Student: How can a minibinder grip the DUF305 domain-containing protein from Tessaracoccus, where exposed hydrophobic side chains on helices lie among charged residues?

The target: MEEAHNPQDAFAFEFDDTGAVSAVHLADDWSTFVPLEEFGFALLMAYAEQHAEAAAGNVAGFDTMRPGIRYPTQLRDDVIDLSRDVSSLLKALGSWSPTQGDPVDVGDRHRHITIQSLGGMPNDIKINESWLRTADAVRIESDIVEAFRAMSDEAPKDEVLGQLAGLRERLADVVQRRNDHSRGQES

The starting binder: SILRRRSEAGVRMAVSRTPDGETYRFVVVVVLYALRISGEVDSLEEAREIAELMADDFVAALREAAANQ

A model of the two together, with the target as the first chain:
């Protein structure tokens, strides 16, 4: 059977106390489920998910939707309500930006990996596929870390980071309130 | 493998089959805010529909906010 993996699962990030990437571990069998042309996207998704989880656990309540028997209408309604609440917050936050500058490309010293950085966060990741085709895991891991460290060197100032943390707390509160109401309140 | 993906306006979305092959995972992230919403459902169509709906809403919200700056 074709192995059904989330390509993001190919990458396990470690973060230091400042939230910067300190290491990345590439799954031994990554090439069996991450096509070369999807590598950059999968890497970005893995970072985004794991960074969000490490930064404050801003995790949607849908992670715990088990077992597999769900009422389709209730599930869909819960998603629509959540999406509406989050979208409303995003609209309000849009007049606030952690950076007003243009994106900046950073990467490892050989530009095998290029990160389009916006306010110290990755907006896009491009990979030199010719290099990726022949690189071993240790080299890939090293170049990934080097690229992310270059991104962290332009991290936003402390006041901007404080504003981001506050906004993320508000988003987490919205998600938590929706999850609490959806599960009902009985004791 | 990724069964559906989308990148737009700082919003990333993917749908893939879980390793056991019995469910489908959707994930939507707003990268700039390190926000992640994910879940697993029994139907590929439902996973895709949910992810597309959220991604559309988030992209529209972010673009509207940016246009008002």
């Amino acid at each position: 059977m074709e192995e059904a993996h989330n390509p993001q699962d190919a990458f396990a990030f470690e973060f230091d106390d400042t939230g910067a990437v300190s290491a990345v571990h590439l799954a031994d069998d990554w090439s069996t489920f991450v096509p070369l042309e999807e590598f950059g996207f999968a890497l970005l998704m893995a970072y985004a998910e794991q960074h969000a989880e490490a930064a404050a656990g801003n995790v949607a309540g849908f992670d715990t939707m088990r077992p597999g028997i769900r009422y389709p209408t209730q599930l869909r309604d819960d998603v629509i309500d959540l999406s509406r609440d989050v979208s409303s917050l995003l609209k309000a936050l849009g007049s606030w930006s952690p950076t007003q500058g243009d994106p900046v490309d950073v990467g490892d010293r050989h530009r095998h990996i290029t990160i389009q950085s916006l306010g110290g966060m990755p907006n896009d990741i491009k990979i030199n596929e010719s290099w990726l085709r022949t690189a071993d895991a240790v080299r890939i891991e090293s170049d990934i870390v080097e690229a992310f460290r270059a991104m962290s060197d332009e991290a936003p100032k402390d006041e901007v980071l404080g504003q981001l943390a506050g906004l993320r707390e508000r988003l987490a509160d919205v998600v938590q309130r929706r999850n609490d109401h959806s599960r009902g309140q009985e004791s | 493998s990724i069964l559906r993906r989308r990148s737009e306006a700082g919003v990333r979305m993917a749908v893939s089959r879980t390793p056991d092959g019995e469910t489908y995972r959707f994930v939507v992230v707003v990268v700039l805010y390190a926000l992640r919403i994910s879940g697993e459902v029994d139907s590929l169509e439902e996973a895709r529909e949910i992810a597309e709906l959220m991604a559309d809403d988030f992209v529209a919200a972010l673009r509207e906010a940016a246009a008002n700056q």

Tutor: It has to cover the greasy surface without stranding charges. All structures and outcomes here are predicted, not measured.

Student: What does P19G+R25Y+L35M+L62Y do to the binder?

Tutor: Predicted binding is reduced, and no reliable pose emerges. Originally, binder R25 pairs with target E49 and L62 rests on target L90, while P19 and L35 only graze the target. No single mutation can be blamed.

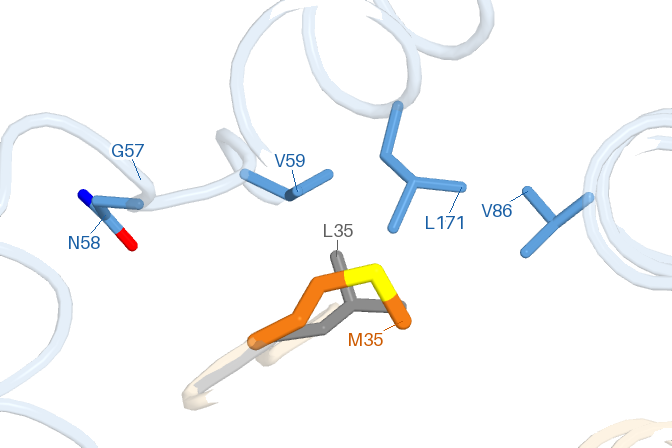
L35M near target N58, V86 and L171, with the old side chain gray, the new one orange and target residues blue. Each close-up shows one of several predicted models, with close polar atoms joined by dashes; the text follows the consensus of the predictions, so the two can differ.

Student: And R12L+R25W?

Tutor: Predicted affinity rises, making this the parent. On the second strand, L12 keeps arginine's packing against target L44 and M45, plausibly suiting that nonpolar patch better. R12's hydrogen bond to target N123 goes, but binder S7 and A9 bond there instead. W25 gives up the salt bridge.

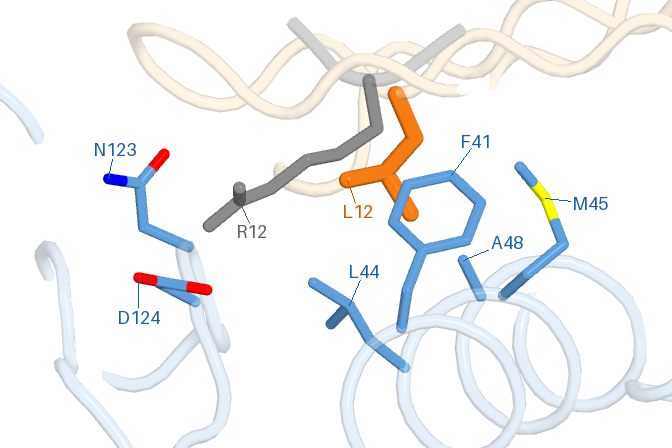
R12L beside target F41, L44, M45 and N123.

Student: What about V27D+A66R?

Tutor: It is a better predicted binder and is carried forward. R66, on the helix, forms a salt bridge to target D102 that alanine cannot make, while D27, like valine, hardly touches the target. The pose also shifts, so the bridge may not be the whole explanation.

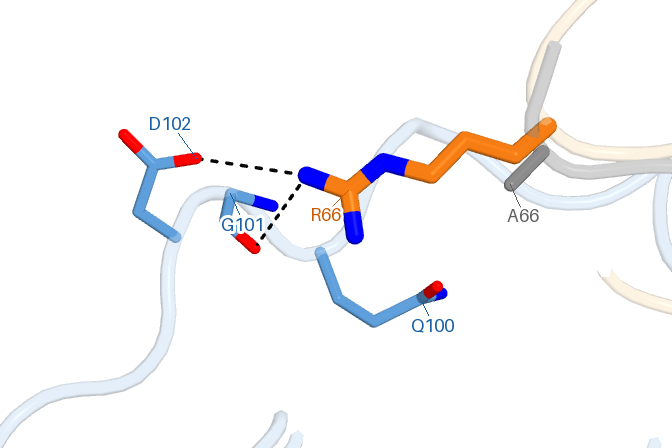
A66R beside target Q100, G101 and D102.

Student: How does S16E+V29F+V31I+Y33F fare?

Tutor: Predicted binding is improved, so all four stay. E16 hydrogen-bonds to target Q8 instead of N6, and F29 extends its packing to target E49. In the loop, I31 spreads from target M121 onto Y47, A48 and P122, while F33 keeps tyrosine's leucine neighbors and adds target W96 and L171. Broader hydrophobic cover probably helps.

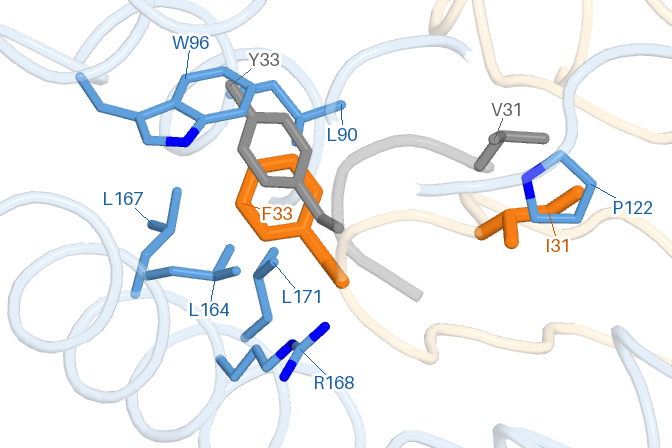
Y33F and V31I with target L90, W96, P122, L164 and L171.

Student: Suppose we take F33A+V41A?

Tutor: Predicted affinity falls. A33 merely brushes the leucine-rich pocket that the ring fills, and strand residue 41 loses target T64. Both mutations remove packing, so either could matter.

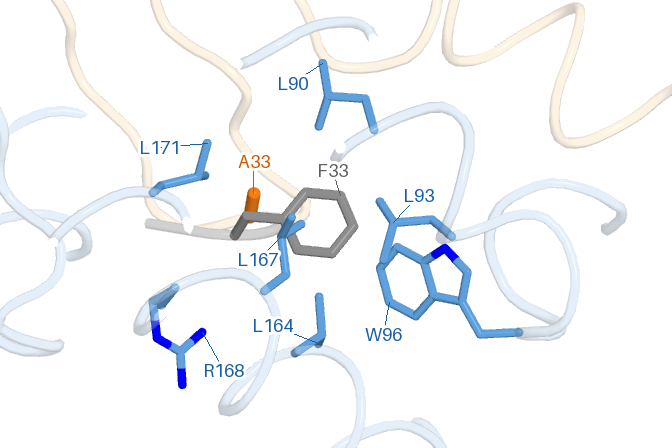
F33A facing target L90, L93, W96, L164 and L167.

Student: And L12I+R17G+L32M+L35Q?

Tutor: That candidate is far less likely to bind, by the model, and has no dependable pose. The parent's L12 covers target F41, L44 and M45, L32 lies against target W96, M121 and L164, and L35 meets target N58. Disturbing these together may be too much, and glycine could loosen the second strand.

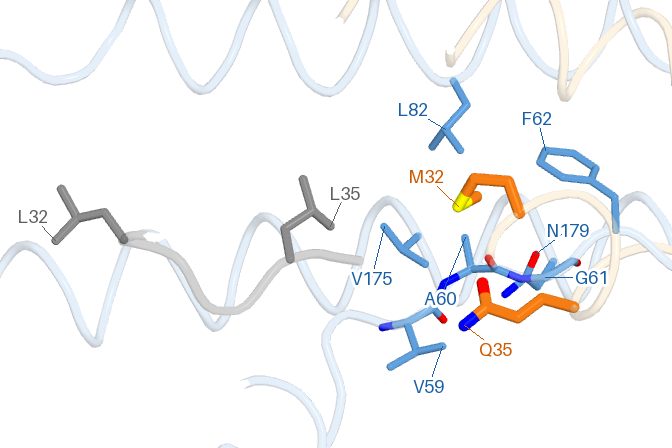
L32M and L35Q, overlaid on the parent's pose, near target V59, F62 and L82.

Student: What of R5Q+Q69N?

Tutor: Predicted binding is essentially unchanged, so the parent stands. Q5 stays on target F41 but drops the salt bridge to E38. At the binder's tail, N69 gains hydrogen bonds to target S95 and Q100. Gains and losses may cancel.

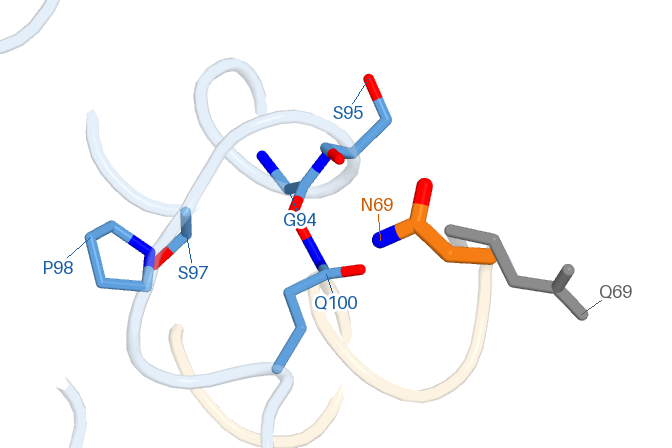
Q69N beside target S95 and Q100.

Student: How about E8L+F33D?

Tutor: Predicted affinity holds about level, and neither mutation is kept. Residue 8 skims target N123 either way. D33 leaves the leucine pocket and hydrogen-bonds to target H51, while binder V30 picks up target L90. That rearrangement may compensate, so the ring appears replaceable.

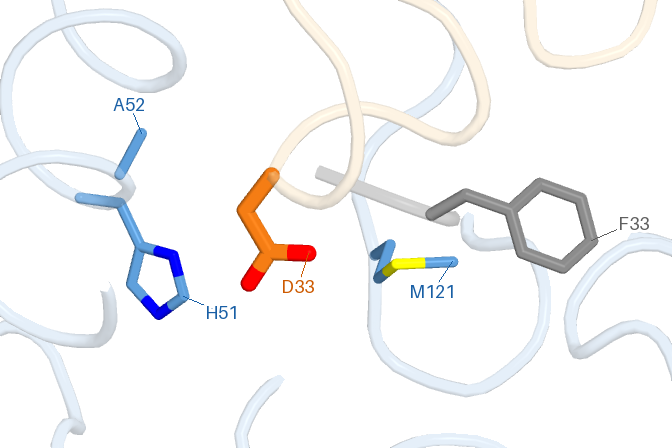
F33D near target H51 and A52, with the parent overlaid on the new pose.

Student: Then F33G+L53Q?

Tutor: It is a poorer predicted binder. G33 loses the pocket without finding a polar partner as aspartate does, and Q53, on the helix, lets go of target I80. Either loss could contribute.

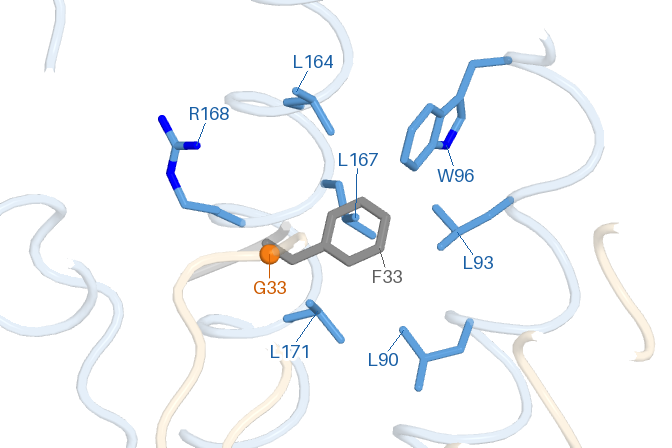
F33G facing target L90, W96, L164 and R168.

Student: What happens with L32Q+A34E?

Tutor: Predicted binding barely moves, and the parent remains. Q32 trades packing on target W96, M121 and L164 for contact with L118 and a hydrogen bond to Q100. E34 leaves target A52 and forms a salt bridge with R168. The polar gains seem to offset the lost packing.

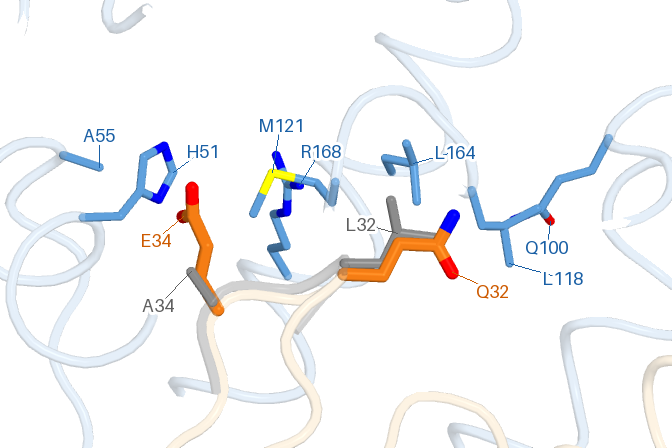
L32Q and A34E with target H51, Q100, L118 and R168.

Student: And S1A+I2N+G39H+F58R?

Tutor: Predicted affinity falls sharply, leaving no trustworthy pose. Residues 1 and 39 contribute little contact in the parent, but I2 sits on target P7 and F41, and the helix's F58 on target S83, V86 and L90. Putting an amide and a charge against those largely nonpolar patches is a likely cause.

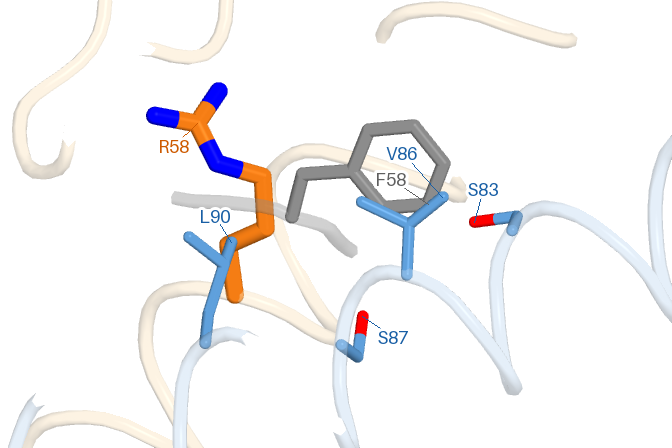
F58R facing target S83, V86, S87 and L90.

Student: What does E8P+A61K bring?

Tutor: It is expected to be a weaker binder. A61 nestles against target S87, L90 and K91, whereas K61 makes only glancing contacts and the pose shifts. Lysine may be too long, or repelled by target K91, though proline could also distort the first strand.

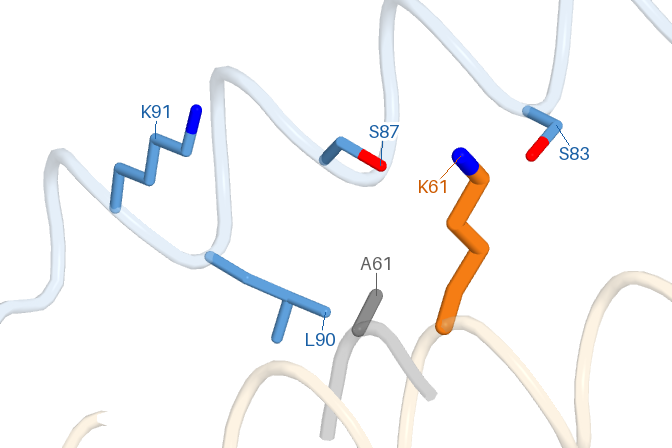
A61K beside target S87, L90 and K91.

Student: How does E16V+W25Y+F33Q+E46N do?

Tutor: Predicted binding is greatly reduced, with no credible pose. V16 cannot make glutamate's hydrogen bond to target Q8, and Q33 removes the ring from the pocket. The parent's W25 and E46 touch target N6 and P72, respectively. Since aspartate is tolerated at 33, polarity there is not a sufficient explanation.

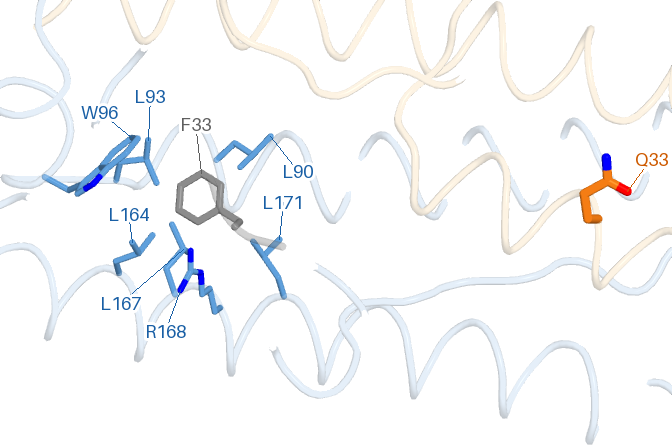
F33Q, overlaid on the parent's pose, facing target L90, W96 and L164.

Student: And R5Q+A9L+M54L?

Tutor: This is more likely to bind, by the model, and becomes the parent. L54, on the helix, keeps methionine's contact with target V79 and adds S83. L9 retains the backbone bond to target N123, and Q5 again drops the bridge to target E38. R5Q brings no gain alongside Q69N, so the leucines may be responsible, although neither is isolated.

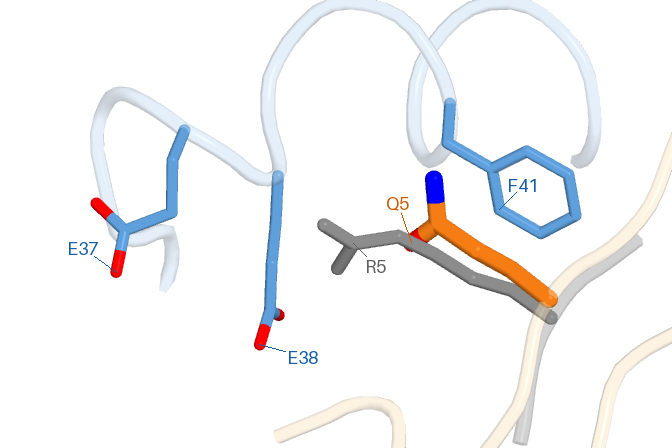
R5Q beside target E37, E38 and F41.

Student: What about F29I+R36L+E46M+L54W?

Tutor: Predicted affinity drops steeply. L36 loses arginine's salt bridge to target E49 and its backbone pairing with N58, while binder D27 now sits close to target E49, acid against acid. That may be the cost, since I29 and W54 still pack and residue 46 stays peripheral.

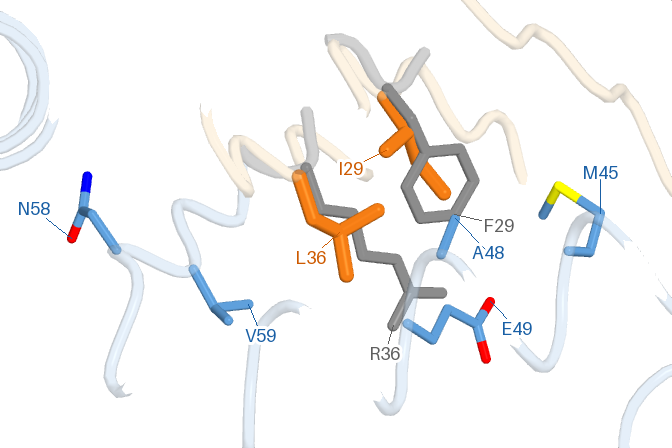
R36L and F29I with target M45, E49, N58 and V59.

Student: And S1K+L12F+F29D?

Tutor: It is a much poorer predicted binder. F12 keeps leucine's partners and residue 1 remains marginal. D29, however, loses the ring's packing on target A48 and E49 and puts an acid near that glutamate, making it the likeliest cause.

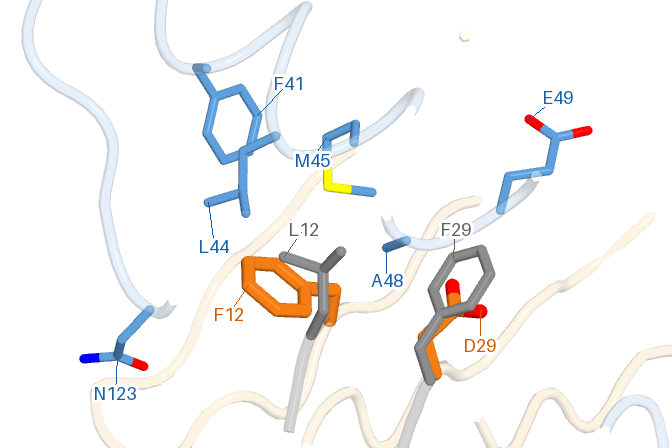
L12F and F29D with target F41, M45, A48 and E49.

Student: Which design comes out best?

Tutor: The one carrying R12L+R25W, V27D+A66R, S16E+V29F+V31I+Y33F and R5Q+A9L+M54L. It is expected to be a far stronger binder than the start, and its interface is confidently modelled.

Its sequence: SILRQRSELGVLMAVERTPDGETYWFDVFVILFALRISGEVDSLEEAREIAELLADDFVAALREARANQ

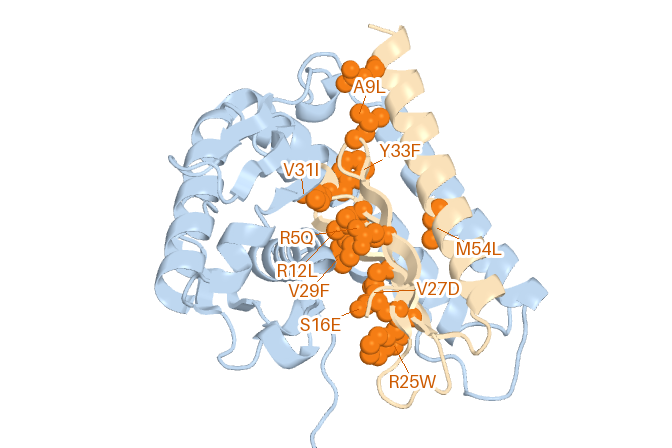
The final complex, target pale blue and binder pale orange, with side chains that differ from the start as orange spheres.

Student: So what does this target want?

Tutor: The predictions favor broad hydrophobic cover: binder I2 and L12 around target F41, F29 and I31 over target A48, and L32 and F33 among the target's leucines. On the binder's helix, they favor L54 on target V79, F58 on target V86 and L90, and a small residue at 61. Binder R36 supplies a positive partner for target E49, and its strand pairs with the backbone of target N58, A60 and F62.

They disfavor an acid at 29, losing R36, and polar replacements at 2 and 58. Loop positions 32 to 34 can tolerate polar residues that find partners, but candidates with alanine or glycine at 33 fare worse. Because mutations come in groups, each of these preferences is an inference.